# Mutations in a nanobody designed against MacB

Target, from the bacterial macrolide export ATP-binding/permease protein MacB: MSNCLQLDHVDYAYGAAKILVLSDVSADFESGKMYAITGPSGAGKSTLLSLLAGLDAPSRGVVRFEGEDIAASGYAKHRREHVSLVFQDHNLIDYLTPEENLRLVSAKADMKILEELGLSREESKRNIMHLSGGQRQRVAVGRALVAPGRAILADEPTGSLDPEMTDEVIHLLQHAAHQIGKCVIVVTHSKRVADSADVVLRLRNKKLNRA

Starting nanobody: QVQLQESGGGLVQAGGSLRLSCAASERARSHARYGWFRQGPGKEREFAAAIRYIGRKTYYADSVKGRFTISRDNDKNTVYLQMNSLKPDDTAVYYCAALGKLVVENVYSPSEWDYWGQGTQVTVSS

Structure prediction before any mutation:
């Protein structure tokens, strides 16, 4: 059992009014598993993901990567070296090609991966804005697959996709966890994504618990 | 743990049809490809067909192209091989297989494939 990411008694409050979003949240996320985090709209799922990503700091408690406090090792290092993010509208650089986007995170990646992600040679030569939404998401997950970091953090990665494209993105996330051994954490409202995860957690009333 | 279970084998006359099924465990869903290999009497195990999860791209051995069709039911996590216009030379044990790597050198080689079913016998009489 090898923990990749941990929340250790984490509180989070934001704004001048100190609006509490997370209260005493602890969870361990292992390498080689896919986690789904579910819960009602506005429950703090994106906040939780931002804390794991080192985009924001907890108000109390610690976020750890492989046992080390990410604040102590450095948030910028954590974002660069430990985690890869996948967003609903992808976070690819729109004026770059799929290959150029992958090269940003991996100088040595085998570009045959783009064919395996279902892109033709012609499609691989176009900038991202010319791809379908499903293709863009597969490239975004593919970039996370070739990245050196051991964790993938995904925020509603299938939210705008039809069922077939949803299944392909889920396949790639499962592949990242089961075949490559990454720690995959997905925030989602999708039952299909949750049913495909190894572990489902529910964020409700500022707490995170097994569903 | 990946588990593959073939079914649908049997005896059929030349020119007939048969459909093989391979039920895969949920863990197998993460594999990039599923395929069928076959081993005839006194022969080496050889590639018959494969399907890639992404885009449902299919691959066929020349000896079966046009006669065999591979397909996948994602909801049932099951792979099928529809075999039409069967010939006595198609007589073999048919093995379902799963291939984990996304990028592979040679999808046709048995050595690239990670997991195998126990096999199901297909016998085509003249």
């Amino acid at each position: 059992m090898s923990n990749c990411l941990q929340l250790d008694h984490v509180d989070y409050a934001y704004g001048a009014a100190k609006i509490l979003v997370l209260s005493d949240v602890s969870a361990d996320f292992e390498s080689g598993k896919m986690y789904a985090i579910t819960g009602p709209s506005g429950a703090g799922k994106s906040t939780l993901l931002s804390l794991l990503a080192g985009l924001d700091a907890p108000s109390r408690g610690v976020v750890r990567f492989e046992g080390e406090d990410i604040a102590a090792s450095g948030y910028a290092k954590h974002r660069r070296e430990h985690v890869s993010l996948v967003f609903q509208d992808h976070n690819l650089i729109d004026y770059l090609t799929p290959e150029e986007n992958l090269r940003l995170v991996s100088a040595k990646a085998d570009m045959k991966i783009l064919e395996e992600l279902g892109l033709s040679r012609e499609e691989s030569k176009r900038n991202i804005m010319h791809l379908s939404g499903g293709q863009r998401q597969r490239v975004a997950v593919g970039r996370a697959l070739v990245a050196p970091g051991r964790a993938i953090l995904a925020d509603e990665p299938t939210g705008s996709l039809d069922p077939e494209m949803t299944d392909e993105v889920i396949h790639l996330l499962q592949h990242a966890a089961h075949q490559i051994g990454k720690c995959v954490i997905v925030v989602t409202h999708s039952k299909r994504v949750a049913d495909s995860a190894d572990v489902v957690l529910r964020l409700r009333n500022k707490k995170l618990n097994r569903a | 743990q990946v588990q593959l279970q073939e079914s649908g084998g049997g005896l059929v006359q030349a020119g007939g049809s048969l459909r093989l099924s391979c039920a895969a465990s949920e863990r197998a869903r993460s594999h990039a490809r599923y395929g069928w290999f076959r081993q005839g009497p006194g022969k080496e195990r050889e590639f018959a067909a494969a399907i890639r999860y992404i885009g449902r791209k299919t691959y066929y051995a020349d000896s079966v192209k046009g006669r065999f069709t591979i397909s996948r039911d994602n909801d049932k996590n099951t792979v099928y091989l529809q075999m039409n216009s069967l010939k006595p030379d198609d007589t073999a044990v048919y093995y379902c297989a799963a291939l984990g790597k996304l990028v592979v050198e040679n999808v046709y080689s048995p050595s690239e494939w990670d997991y195998w079913g126990q096999g199901t016998q297909v016998t085509v009489s003249s």

The site is mostly helical, with target residues Lys112 to Leu117 on one side and Asp167 to Gln179 on the other. The binder's CDR1 lies along target His171, Gln174, His175, His178 and Gln179. CDR2 spans both sides, and CDR3 reaches target Lys112, Ile113, Glu116 and His175. Numbering is sequential along each chain and follows no antibody scheme.

Each mutation's effect is inferred from a prediction of the complex, so structures and outcomes alike are computed, not measured. Every step mutates the reference, the best binder design so far.

## Step 1: Tyrosine 53 to leucine

Changing tyrosine 53 to leucine underperforms the starting design in silico. Both CDR2 side chains touch target His171, but binder His31 loses its hydrogen bond to target Gln179, and binder Leu102 leaves target His175.

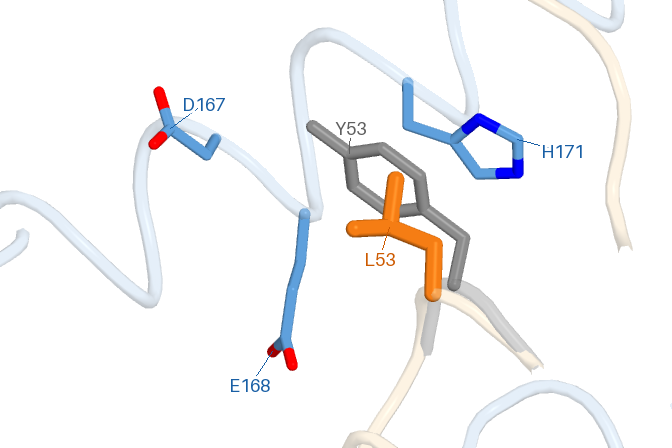
Tyrosine 53 (gray) to leucine (orange), with target Asp167, Glu168 and His171 in blue. In every panel, a dashed line is a polar contact in that particular model; the description keeps to bonds found in a majority of the models.

## Step 2: Valine 103 to isoleucine

Valine 103 to isoleucine outperforms the reference in silico and is carried forward. This CDR3 residue keeps its contacts with target Lys112 and Ile113 and now reaches Asp110. The extra methylene plausibly improves packing, although binder Gly100 loses its backbone hydrogen bond to target His175.

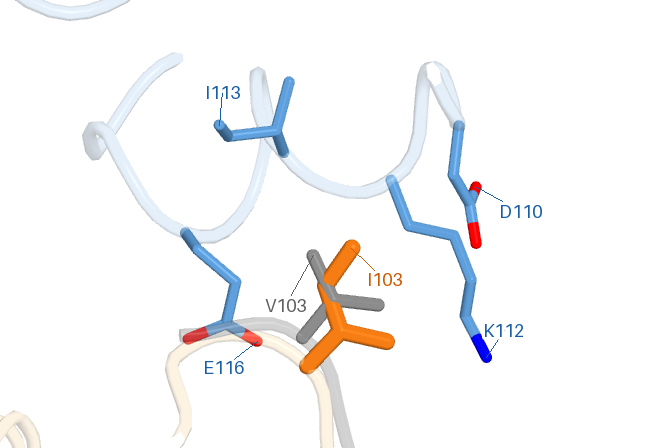
Valine 103 to isoleucine, with target Asp110, Lys112, Ile113 and Glu116.

## Step 3: Tyrosine 53 to glutamine

With tyrosine 53 to glutamine, the design underperforms in silico. Contact with target His171 persists, but a flexible amide may cover the histidine less effectively than an aromatic ring.

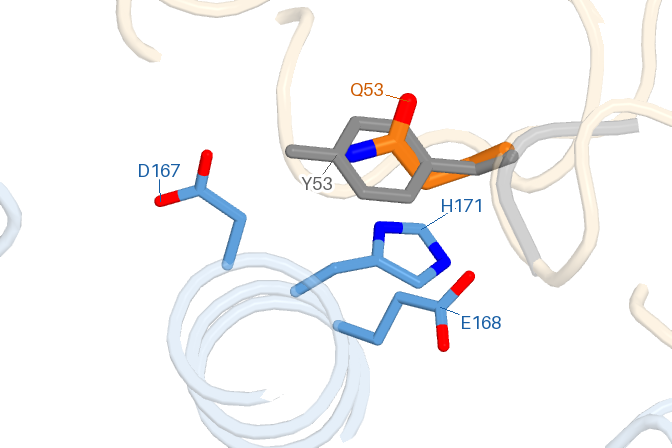
Tyrosine 53 to glutamine, with target Asp167, Glu168 and His171.

## Step 4: Tyrosine 34 to leucine

Tyrosine 34 to leucine outperforms in silico and joins Ile103 in the reference. Neither CDR1 side chain has a steady target contact, suggesting an indirect effect. Binder Gly100 regains its bond to target His175, while target Asp167 loses both a hydrogen bond from binder Asn74 and the nearby like charge of binder Asp75.

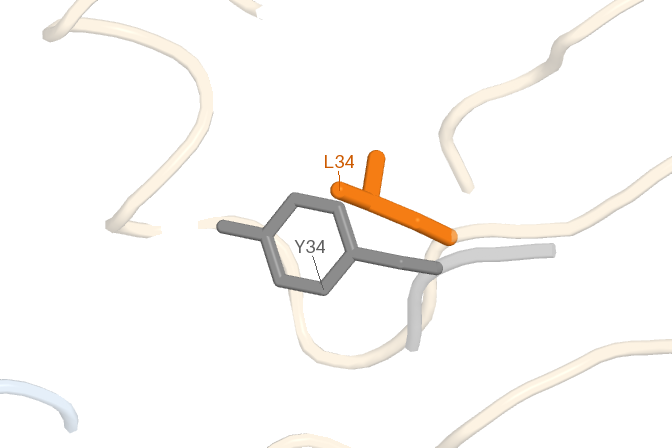
Tyrosine 34 to leucine, with no target residue close enough to draw.

## Step 5: Lysine 57 to aspartate

Lysine 57 to aspartate underperforms by a wide margin in silico. The CDR2 lysine forms a salt bridge with target Glu115, whereas aspartate finds no lasting partner. Replacing a complementary charge with a like one probably explains the loss.

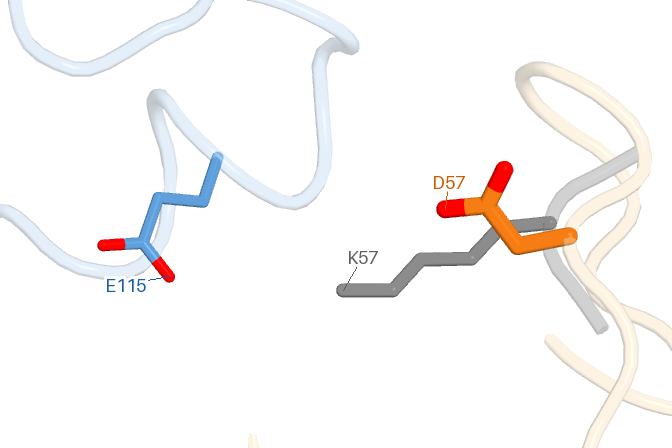
Lysine 57 to aspartate, with target Glu115.

## Step 6: Arginine 27 to threonine and tyrosine 53 to arginine

Together, arginine 27 to threonine and tyrosine 53 to arginine underperform in silico. The shorter Thr27 gives up the binder's contact from that position to target His178, while binder Arg53 still meets target His171. Binder His31 also stops resting against target Gln179. The two mutations' effects cannot be separated.

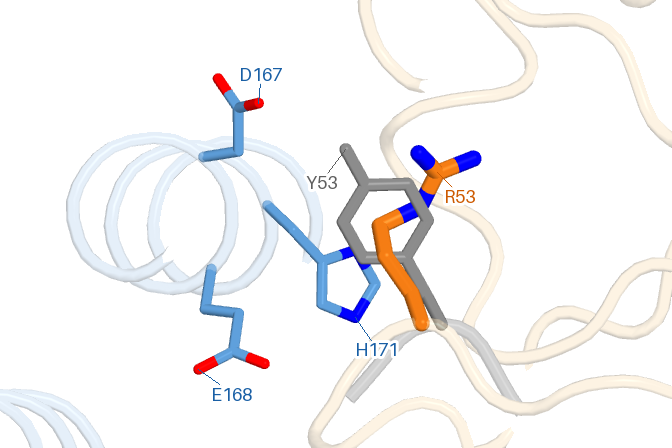
Tyrosine 53 to arginine, with target Asp167, Glu168 and His171.

## Step 7: Lysine 101 to arginine

Lysine 101 to arginine roughly matches the reference in silico and is not kept. Either CDR3 residue only grazes target His175, consistent with a charge-preserving swap mattering little.

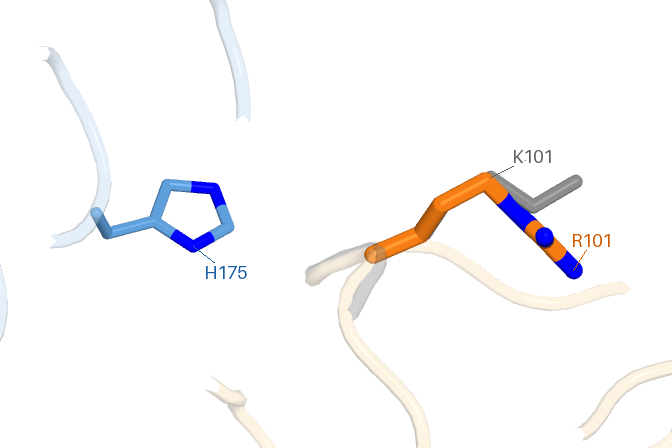
Lysine 101 to arginine, with target His175.

## Step 8: Histidine 31 to valine and alanine 32 to serine

Combining histidine 31 to valine with alanine 32 to serine outperforms in silico, and both are carried forward. Binder His31 lies against target Gln179 and hydrogen bonds to it, whereas valine only brushes Gln179 and His171. Binder residue 32 stays in marginal contact with target His171. These contacts do not explain the gain, and neither mutation can be credited alone.

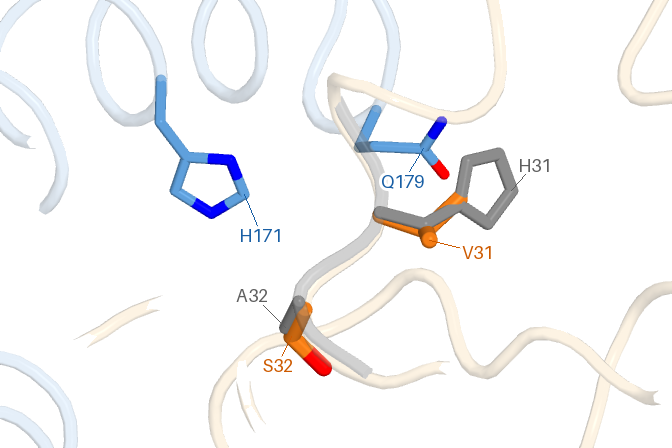
Histidine 31 to valine and alanine 32 to serine, with target His171 and Gln179.

## Step 9: Glycine 55 to tyrosine

Glycine 55 to tyrosine underperforms in silico. The CDR2 backbone keeps its hydrogen bond to target Glu168, and the ring adds contacts with target Gly118, Arg138 and Glu168, including a hydrogen bond to Arg138. However, binder Ile54 loses that arginine, so the added bulk may disturb more useful packing.

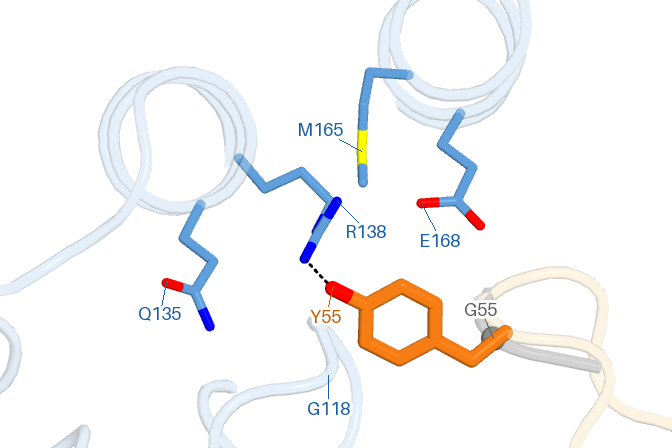
Glycine 55 to tyrosine, with target Gly118, Arg138 and Glu168.

## Step 10: Glycine 100 to aspartate

In silico, glycine 100 to aspartate underperforms heavily. The CDR3 backbone hydrogen bond moves from target His175 to Gln179, against which the aspartate settles. Binder Ser30 loses its own bond to Gln179 and its contact with target His178, suggesting that a side chain here crowds CDR1.

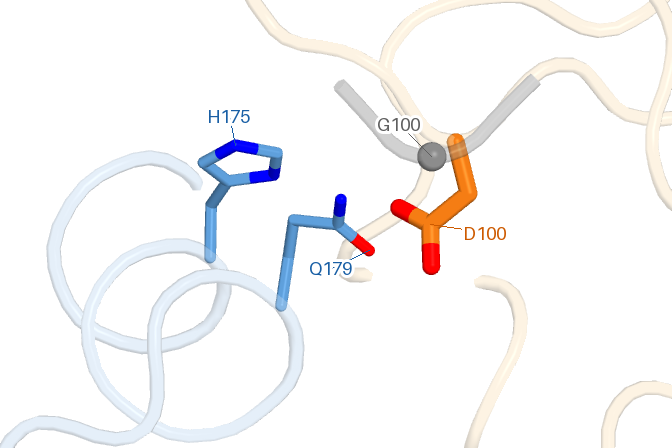
Glycine 100 to aspartate, with target His175 and Gln179.

## Step 11: Tyrosine 53 to serine

Tyrosine 53 to serine underperforms in silico. In this reference the ring rests against target Glu168 and His171. Serine retains only His171, presumably being too small to span both.

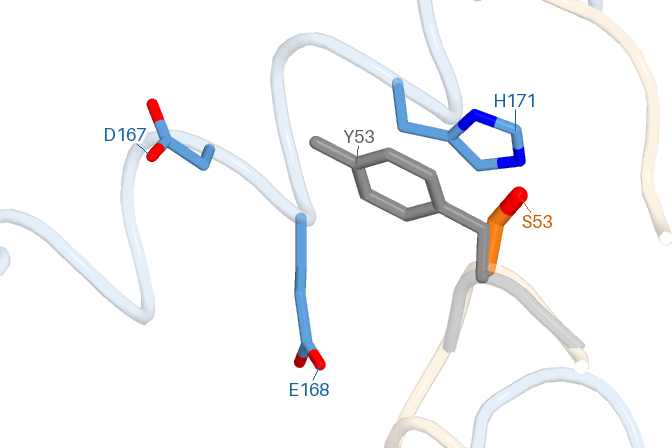
Tyrosine 53 to serine, with target Asp167, Glu168 and His171.

## Step 12: Isoleucine 103 to phenylalanine and tyrosine 115 to leucine

Pairing isoleucine 103 to phenylalanine with tyrosine 115 to leucine greatly underperforms in silico. Binder position 103 loses target Asp110, Lys112 and Ile113, and binder position 115 loses a faint contact with target Gln179. Binder Leu102 and Ile54 also part from target Ile113 and Arg138, respectively. The phenyl ring may fit poorly, but its effect is not isolated.

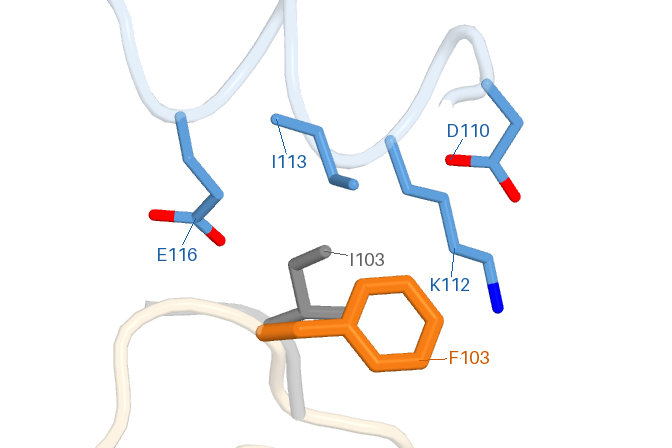
Isoleucine 103 to phenylalanine, with target Asp110, Lys112, Ile113 and Glu116.

## Step 13: Arginine 27 to phenylalanine

Arginine 27 to phenylalanine performs about level with the reference in silico and is not adopted. Both residues lie against target His178, so this contact appears not to need a positive charge.

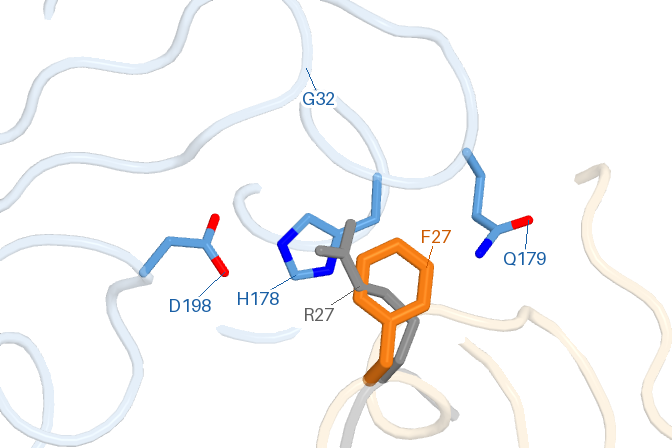
Arginine 27 to phenylalanine, with target Gly32, His178, Gln179 and Asp198.

## Step 14: Isoleucine 103 to tyrosine

The design carrying isoleucine 103 to tyrosine underperforms in silico. Tyrosine keeps target Lys112 but trades Asp110 and Ile113 for Glu116. A branched aliphatic side chain seems better suited to the nonpolar surface of target Ile113.

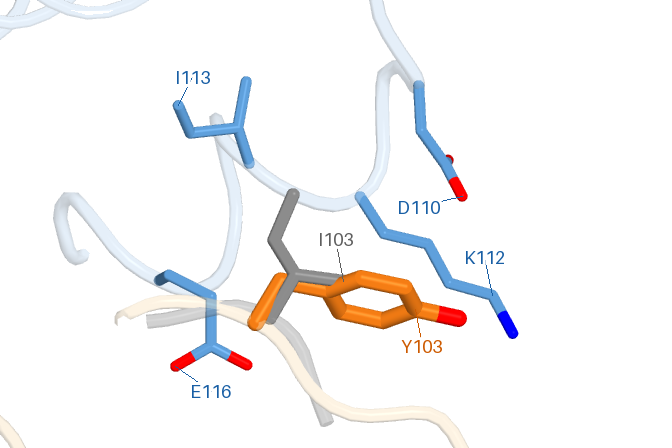
Isoleucine 103 to tyrosine, with target Asp110, Lys112, Ile113 and Glu116.

## Step 15: Valine 104 to tyrosine

Valine 104 to tyrosine is about even in silico, so the reference stands. The CDR3 backbone still hydrogen bonds to target Lys112, and tyrosine adds packing there and a hydrogen bond to target Glu116. Binder Arg52 loses its salt bridge to that glutamate, which may cancel the gains.

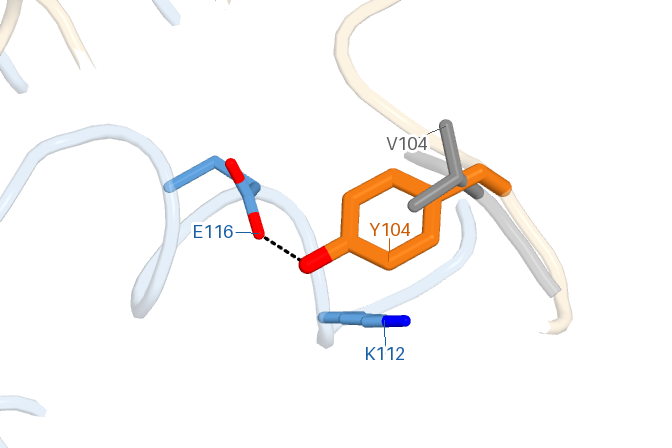
Valine 104 to tyrosine, with target Lys112 and Glu116.

## Step 16: Valine 31 to isoleucine and glycine 100 to glutamine

Valine 31 to isoleucine plus glycine 100 to glutamine underperforms sharply in silico. Binder residue 31 remains peripheral, skimming target His171 but no longer Gln179. Binder residue 100 exchanges its backbone bond to target His175 for contact with Gln179. This resembles step 10, although the isoleucine may contribute.

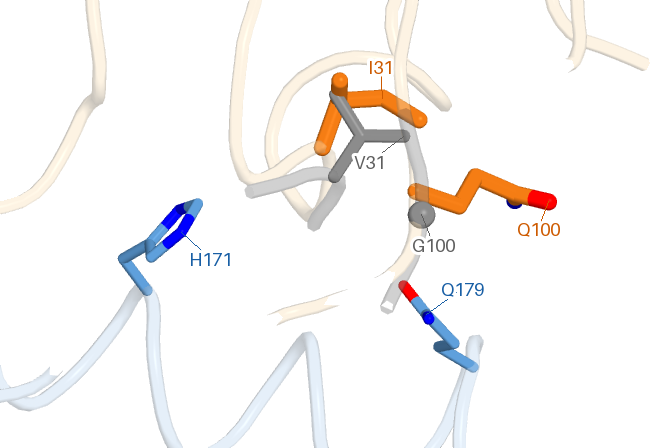
Valine 31 to isoleucine and glycine 100 to glutamine, with target His171 and Gln179.

## Step 17: Glycine 100 to methionine and leucine 102 to arginine

With glycine 100 to methionine and leucine 102 to arginine, the design underperforms by a large margin in silico. Methionine meets target Gln179 and lacks the backbone bond to His175. Arginine keeps leucine's contacts with target Ile113 and Glu116, adding His175 and a hydrogen bond to His171. Yet the binder shifts position, and its Arg52 loses the salt bridge to target Glu116. Either mutation or both could be responsible.

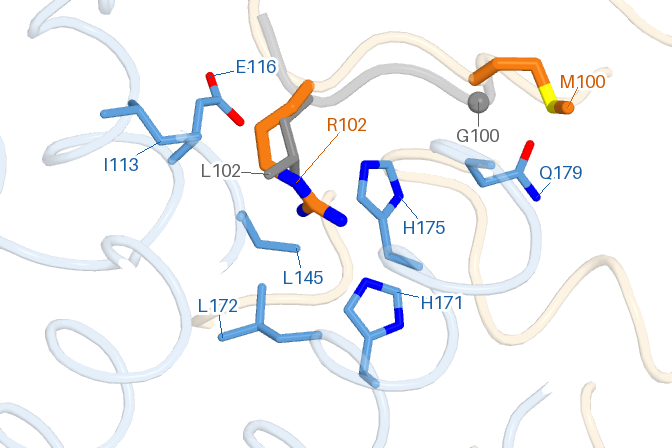
Glycine 100 to methionine and leucine 102 to arginine, with target Ile113, Glu116, His171, His175 and Gln179.

## Step 18: Tyrosine 53 to phenylalanine

Tyrosine 53 to phenylalanine is on a par with the reference in silico and is not retained. Contacts with target Glu168 and His171 both survive, suggesting that the ring matters and the hydroxyl is dispensable.

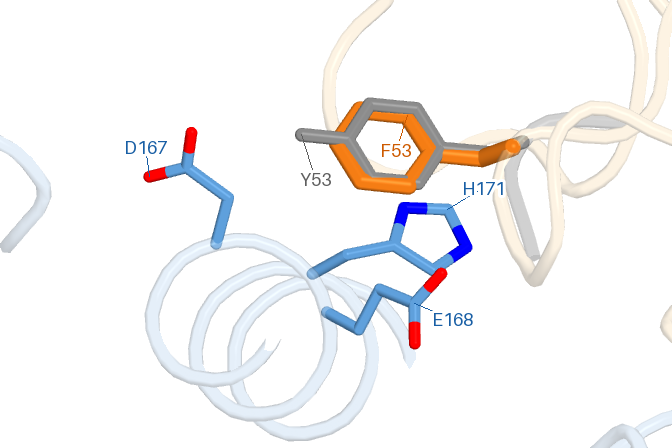
Tyrosine 53 to phenylalanine, with target Asp167, Glu168 and His171.

## The final design

The best design is the reference from step 8: QVQLQESGGGLVQAGGSLRLSCAASERARSVSRLGWFRQGPGKEREFAAAIRYIGRKTYYADSVKGRFTISRDNDKNTVYLQMNSLKPDDTAVYYCAALGKLIVENVYSPSEWDYWGQGTQVTVSS

It carries histidine 31 to valine, alanine 32 to serine, tyrosine 34 to leucine and valine 103 to isoleucine. It far outperforms the starting nanobody in silico, and its interface is predicted with confidence.

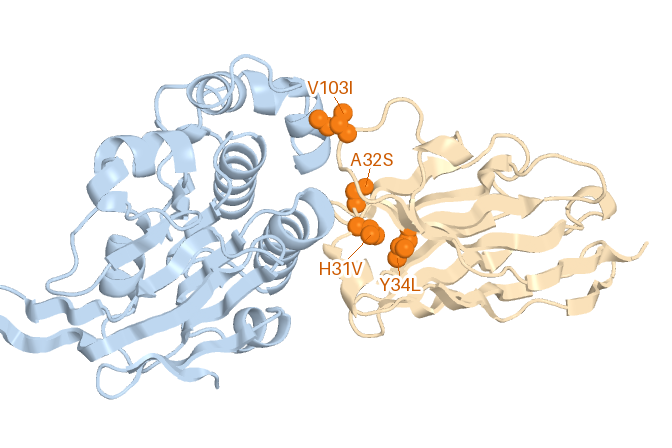
The final complex, with the target pale blue, the binder pale orange and side chains that differ from the start as orange spheres.

## What the predictions favor against MacB

The predictions favor positive charge facing target Glu115 and Glu116, supplied by binder Arg33, Arg52 and Lys57, of which only Lys57 is tested. Binder Ile54, never mutated, provides hydrophobic bulk against target Leu117, Arg138, Glu168, His171 and Leu172. Binder Arg29 and Ser30, also unchanged, hydrogen bond along the target helix from His171 to Gln179.

Within the binder, position 53 does best with an aromatic ring. Position 103 favors isoleucine, which joins Leu102 against target Ile113. Glycine is preferred at binder positions 55 and 100, where the backbone bonds to target Glu168 and His175. In CDR1, Leu34 and the Val31 and Ser32 pair help despite little direct contact. The binder also tolerates phenylalanine at 27, arginine at 101 and tyrosine at 104.

The predictions argue against negative charge at binder position 57, a nonaromatic residue at 53, an aromatic one at 103, and added bulk at 55 or 100. New contacts that displace a neighbor's existing ones often bring no predicted benefit on this surface.